The nanobody in this study covered a largely polar surface of NrdH-redoxin from Gammaproteobacteria. On one side lay a short helix and the loop after it, and on the other a strand rich in tyrosines and acidic residues, leading through a loop into another helix. All the structures here were computed, and every change in binding reflects a model's assessment of the predicted interface rather than a measurement.

Target sequence: MKKLILVSLVILLYQKWGVIDSYFNPLPDYSQAHDGQVILYSTEWCGYCKKTRALLNENNIAFYEYDIEKSEEGNAQHKKLGGRGVPVLLINGEVIKGYNPTRILALANKL

Starting nanobody sequence: EVQLVESGGGVVQPGGSLRLSCVASRISVSERSMAWYRQTPGNQRDWLATINPRGRTAYADSVKGRFTVSRDNAKNTVYLQMNSLRPEDTALYYCRDAKDGYWGQGTLVTVSS

Residues are numbered sequentially along each chain, without an antibody numbering scheme. At the start, the binder's framework supplied much of the contact. Its Tyr37, Asn43, Gln44 and Asp46 lay along the target from Tyr64 to Glu73, its Trp47 rested on the target's Tyr30, Ala33 and His34, and its Asp61 formed a salt bridge with the target's Lys80. From the binder's CDR loops, Ser33, Thr50 and Ala58 reached the target's Asp35, Ala33 and Asp29, respectively. Each candidate was made from the best design so far and compared with it.

## Candidate 1: Thr50Pro and Tyr59Phe

Both edits fell in CDR2. Thr50 had hydrogen-bonded to the backbone of the target's Ala33, while Tyr59 had no steady contact. When the pair went into the binder, predicted affinity fell, and the edits were dropped.

The model could no longer place the binder with confidence. Proline has no hydroxyl to keep that hydrogen bond and also constrains the backbone, making it a plausible cause, though Phe59 may have contributed.

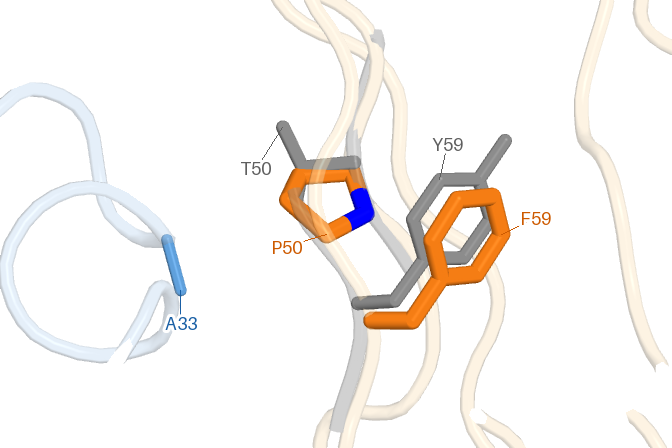
Thr50Pro and Tyr59Phe laid onto the earlier pose near the target's Ala33, with old side chains in gray, new ones in orange and target residues in blue. Here and below, any dashes link polar atoms that lie close in one sampled model; some don't hold up in repeat predictions, and the text doesn't count them.

## Candidate 2: Arg32Val

Arg32, in the binder's CDR1, had no lasting contact with the target. Under Arg32Val, computed affinity held about steady, and the starting design stayed in place.

Valine made no steady contact either. Swapping a long, charged side chain for a small hydrophobic one mattered little, probably because neither engaged the target.

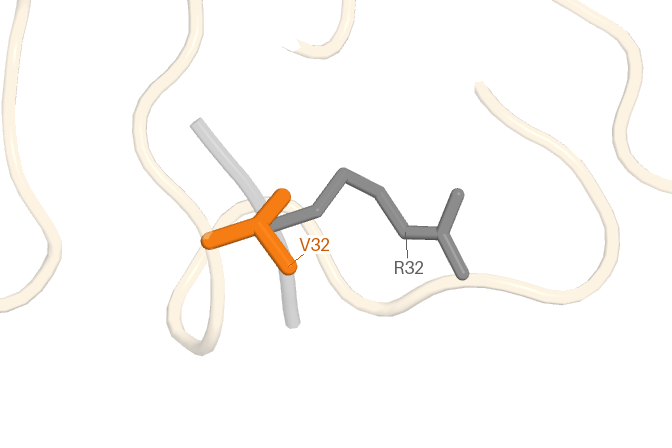
Arg32Val, with no target residue close enough to be drawn.

## Candidate 3: Asn52Ser and Arg56Asn

Neither Asn52 nor Arg56, both in CDR2, had touched the target consistently. Shortening them together weakened predicted binding, so neither edit was kept.

No reliable pose emerged, and the earlier contacts do not explain why. These residues may have supported the loop's shape, or the arginine's charge may have suited the acidic surface nearby.

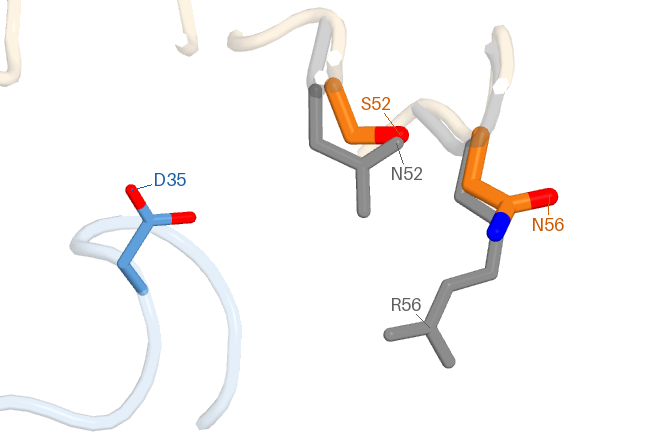
Asn52Ser and Arg56Asn overlaid on the earlier pose, with the target's Asp35.

## Candidate 4: Ala58Asn and Arg96Asp

Ala58 in CDR2 had packed against the target's Asp29, and Arg96 in CDR3 had only grazed the target's Tyr64. In the computational screen, this pair was predicted to weaken binding and was set aside.

The binder's placement became uncertain. Turning a positive charge negative could be unfavorable against a surface with so many acidic residues, but the two edits could not be judged separately.

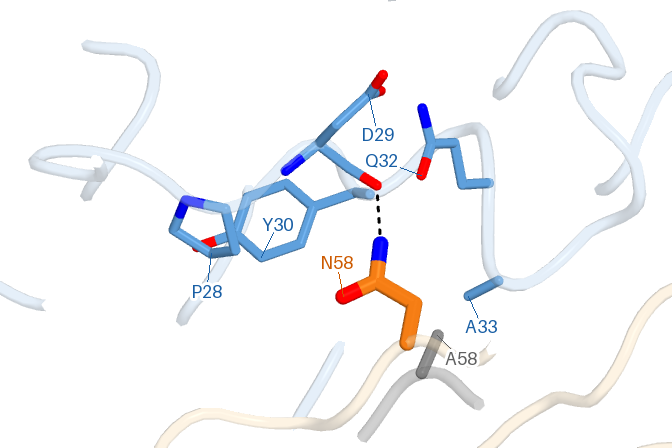
Ala58Asn beside the target's Pro28, Asp29, Tyr30, Gln32 and Ala33.

## Candidate 5: Ser33Asn and Ala98Val

Ser33 in CDR1 had hydrogen-bonded to the target's Asp35, whereas Ala98 in CDR3 had no regular partner. The variant was expected to be about as able to bind as the starting design, and it was not adopted.

Asn33 lost the hydrogen bond and only brushed the target's Gln32 and Asp35, while Val98 gained packing against the target's His34 and Asp35. A loss at one position may have offset a gain at the other.

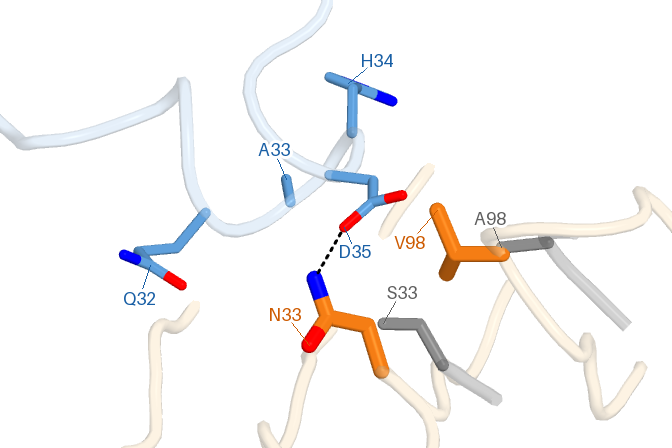
Ala98Val and Ser33Asn with the target's Gln32, Ala33, His34 and Asp35.

## Candidate 6: Ala58Tyr and Arg96Leu

These edits replaced the binder's alanine beside the target's Asp29 and its arginine at the edge of the target's Tyr64. With both in the binder, modeled affinity fell, and the starting design remained the best design so far.

There was no dependable pose to inspect. Tyrosine might have crowded the site, or leucine might have removed something the arginine supplied.

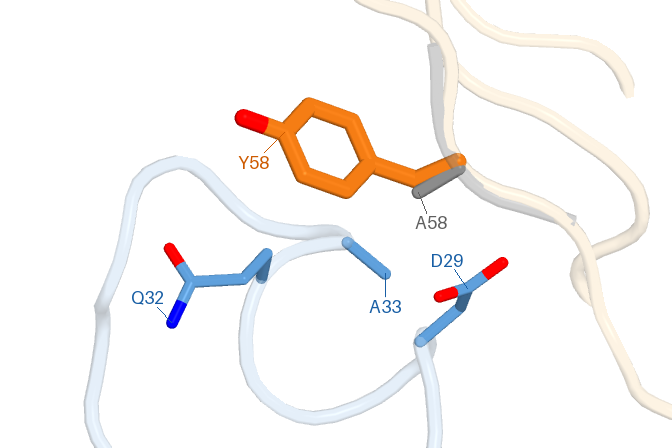
Ala58Tyr superimposed on the earlier pose, near the target's Asp29, Gln32 and Ala33.

## Candidate 7: Arg96Leu

Here the binder's Arg96, with its faint contact to the target's Tyr64, was changed alone. Under Arg96Leu, predicted affinity went down, and the edit was discarded.

Again the model found no convincing placement. Leucine alone was thus enough to do harm, so the previous result could not be pinned on Tyr58. So light a contact hardly explains the loss; the arginine may instead have supported CDR3 or helped balance the target's negative charge.

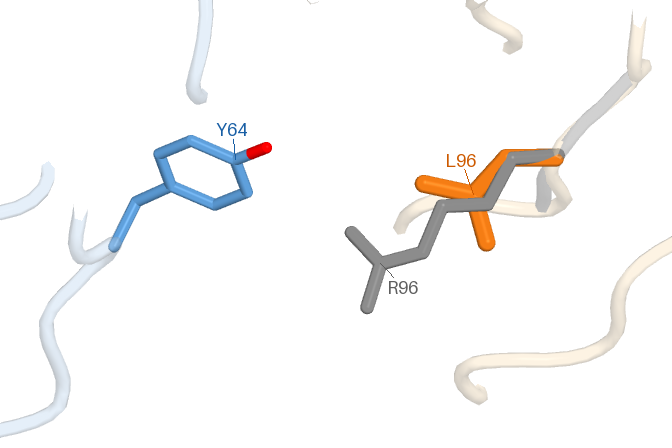
Arg96Leu laid onto the earlier pose beside the target's Tyr64.

## Candidate 8: Arg54Lys and Lys99Arg

Arg54 in CDR2 and Lys99 in CDR3 both lacked steady contacts, and each edit preserved a positive charge. Together they strengthened predicted binding, and this candidate became the best design so far.

Lys54 still had no regular partner, but Arg99 now lightly touched the target's Asp35. Arginine's guanidinium group pairs well with a carboxylate, which may have helped, although the contact was marginal and neither edit was tried alone.

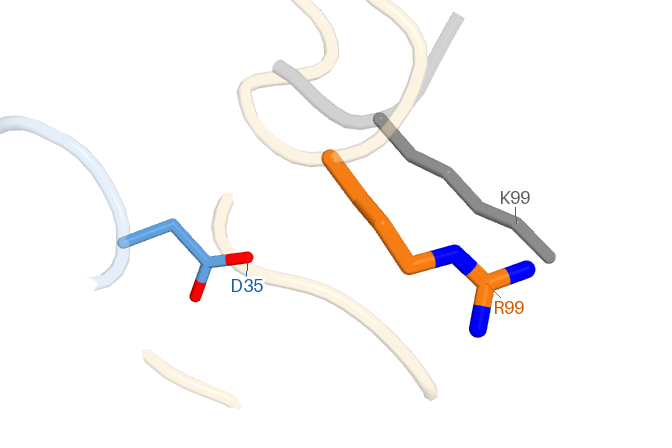
Lys99Arg near the target's Asp35.

## Candidate 9: Arg96Leu and Arg99His

In the updated binder, Arg96 had no steady contact and Arg99 just reached the target's Asp35. The screen predicted that replacing both would weaken binding greatly, so the arginines stayed.

The pose was too uncertain to read. Histidine is shorter than arginine and mostly uncharged at neutral pH, so it might serve Asp35 less well, but Leu96 had already been harmful by itself.

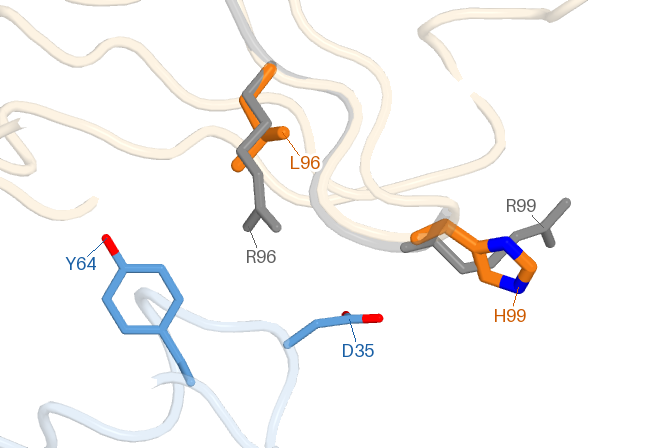
Arg99His and Arg96Leu overlaid on the earlier pose, with the target's Asp35 and Tyr64.

## Candidate 10: Ser33Gly

The binder's Ser33 had both hydrogen-bonded to and packed against the target's Asp35. The Ser33Gly variant was predicted to be less able to bind and was not carried forward.

Gly33 had no steady contact with the target. This single edit suggested that the serine side chain was useful, most likely because its hydroxyl could donate a hydrogen bond to the aspartate.

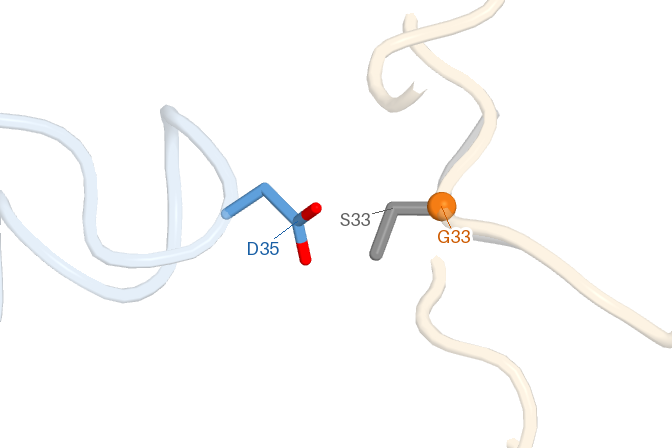
Ser33Gly beside the target's Asp35.

## Candidate 11: Ser33Ala and Arg96Tyr

This candidate changed the same Ser33, hydrogen-bonded to the target's Asp35, along with Arg96, which had no consistent partner. When both edits were introduced, computed affinity fell sharply, and they were rejected.

The model could not settle on a pose. Alanine lacks the hydroxyl and tyrosine lacks the positive charge, so each could have cost something, in unknown proportions.

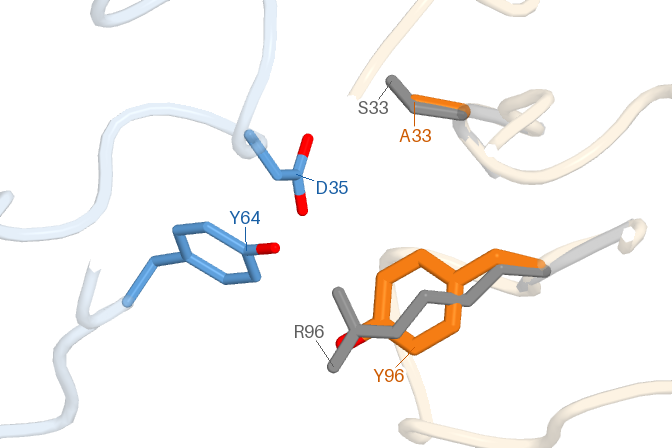
Ser33Ala and Arg96Tyr superimposed on the earlier pose, with the target's Asp35 and Tyr64.

## Candidate 12: Arg32Lys and Ser33Thr

In CDR1, Arg32 had no steady contact, while its neighbor Ser33 bonded to and rested against the target's Asp35. Under these edits, predicted affinity went up by a large margin. Both joined Lys54 and Arg99 in the new best design so far.

Thr33 kept the hydrogen bond and the packing, and Lys32 made no steady contact. CDR3 also engaged more closely: the backbone of Ala98 hydrogen-bonded to the target's Gln37, and Arg99 packed on the target's Asp35 and bonded to its backbone. Threonine retains a hydroxyl on a branched, less mobile side chain, which may have steadied this region, though a contribution from Lys32 cannot be excluded.

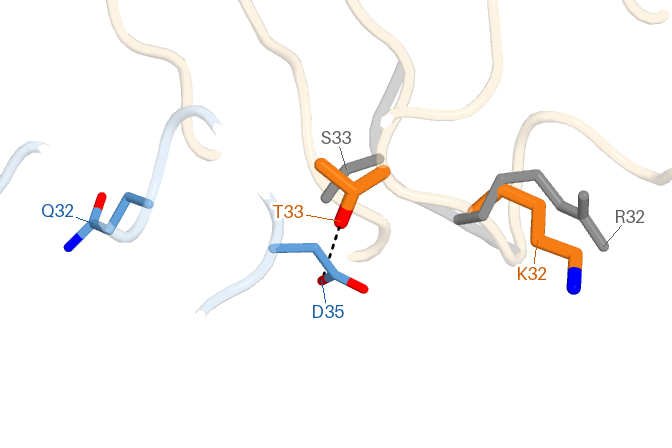
Ser33Thr and Arg32Lys with the target's Gln32 and Asp35.

## Candidate 13: Arg96Leu

In the design now carrying Thr33, the binder's Arg96 again skimmed the target's Tyr64. Arg96Leu greatly weakened modeled binding and was left out.

No trustworthy pose remained. The added contacts around the target's Asp35 had not made the arginine dispensable, which again pointed to a role that its direct contacts did not reveal.

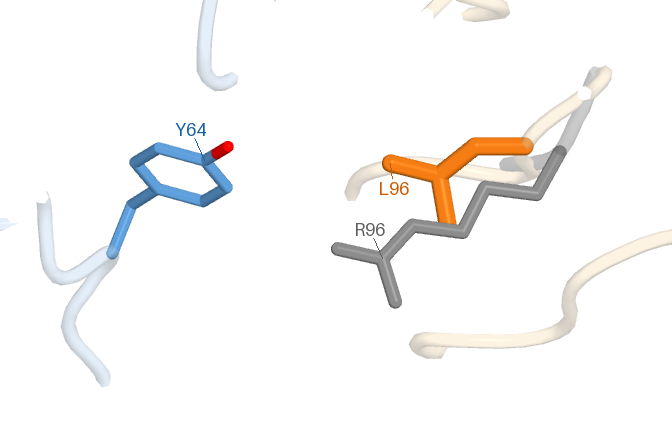
Arg96Leu laid onto the earlier pose near the target's Tyr64.

## Candidate 14: Ala58Leu

By this stage, Ala58 in CDR2 no longer had a steady contact with the target. In the screen, Ala58Leu was predicted to strengthen binding, and it entered the best design so far.

Leu58 packed against the target's Gln32 and Ala33. Its longer nonpolar side chain probably bridged a gap that alanine could not, meeting the methyl group of Ala33 and the hydrocarbon part of Gln32. Asparagine and tyrosine had been tried here only alongside edits to Arg96, so their own merits remained unknown.

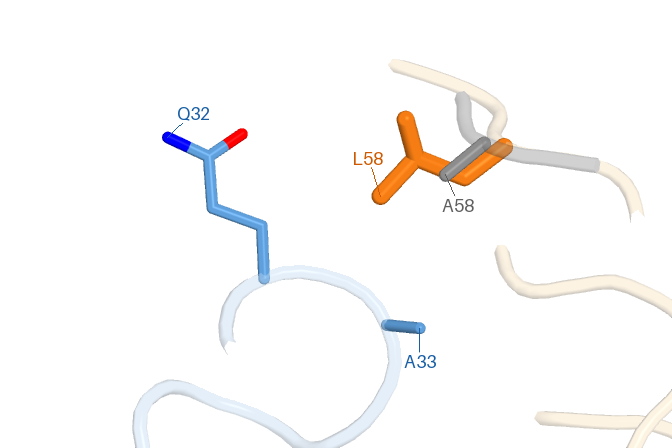
Ala58Leu with the target's Gln32 and Ala33.

## Candidate 15: Thr50Ile and Arg96Pro

The binder's Thr50 had packed on the target's Ala33 and hydrogen-bonded to its backbone, while Arg96 made glancing contact with the target's Tyr64. The variant was expected to be far less able to bind, and it was dropped.

Its position on the target was unresolved. Isoleucine keeps threonine's branching but loses the hydroxyl, and proline removes a charge while restricting the CDR3 backbone. Either change could have been responsible.

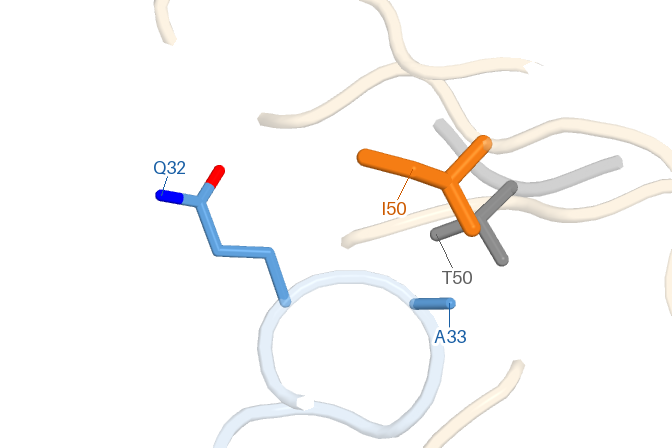
Thr50Ile near the target's Gln32 and Ala33.

## Candidate 16: Thr33Lys and Arg56Gln

The binder's Thr33 had bonded to and packed on the target's Asp35, and its Arg56 now had a hydrogen bond to the target's Gln32. With both replaced, predicted affinity fell steeply, and the edits were not kept.

Lys33 bonded to the backbone of the target's Gln32 and His34 instead of pairing with Asp35, and Gln56 had no steady contact. Elsewhere, the binder's Arg45 lost its backbone bond to the target's Tyr64, and Arg99 lost its bond to the Asp35 backbone and its packing on Gln37. New packing of the binder's Asp46 on the target's Glu73 evidently did not compensate. Lysine may have been too long for this site despite its complementary charge, though the loss of Arg56 could matter as much.

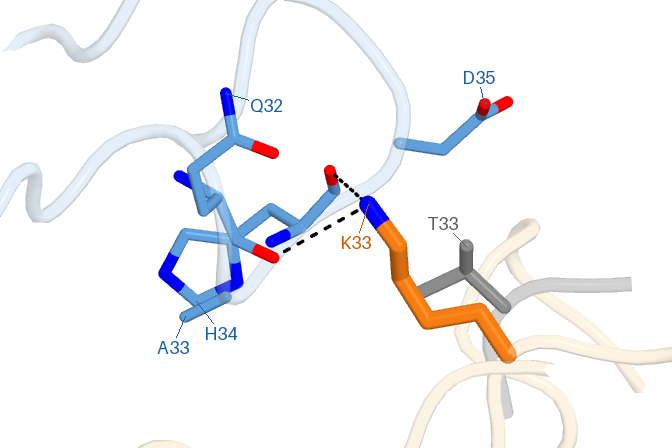
Thr33Lys with the target's Gln32, Ala33, His34 and Asp35.

## The final design and what the target favors

The best design overall was candidate 14, carrying Arg32Lys, Ser33Thr, Arg54Lys, Ala58Leu and Lys99Arg. Its interface was modeled with confidence, and its predicted binding was far better than that of the starting design.

Final nanobody sequence: EVQLVESGGGVVQPGGSLRLSCVASRISVSEKTMAWYRQTPGNQRDWLATINPKGRTLYADSVKGRFTVSRDNAKNTVYLQMNSLRPEDTALYYCRDARDGYWGQGTLVTVSS

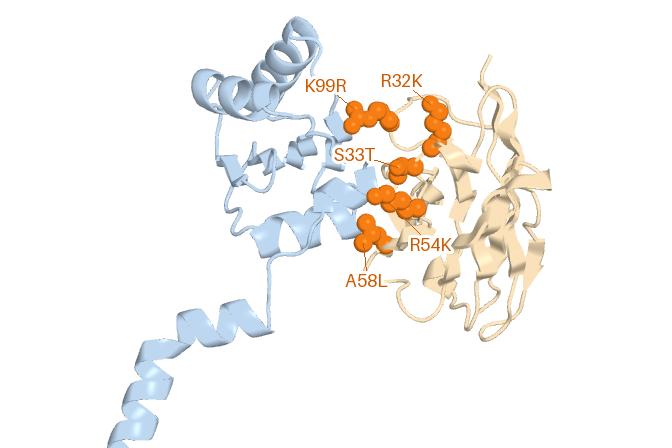
The final complex, with the target in pale blue, the binder in pale orange and side chains that differ from the start as orange spheres.

The predictions favored a binder that kept its framework against the target's strand and the loop and helix beyond. There the binder's Tyr37 and Asn43 supplied packing, Gln44, Arg45 and Asp46 hydrogen-bonded largely to the target's backbone, and Trp47 lay across the target's Ala33, His34, Tyr66 and Glu73. These positions were never edited, so their value was inferred from contacts alone.

The gains gathered around the target's Gln32 to Gln37. Its Asp35 was best served by a small hydroxyl-bearing residue at binder position 33, threonine in the best design, and by arginine at 99, which ultimately formed a salt bridge with it. The target's Gln32 and Ala33 favored nonpolar packing from leucine at binder position 58, flanked by hydrogen bonds from Thr50 and Arg56.

The predictions argued against removing the side chain at binder position 33 and, less directly, against putting lysine there or replacing Thr50 or Arg56. Most consistently, they favored keeping Arg96: it hardly touched the target, yet every candidate without it was predicted to bind less well.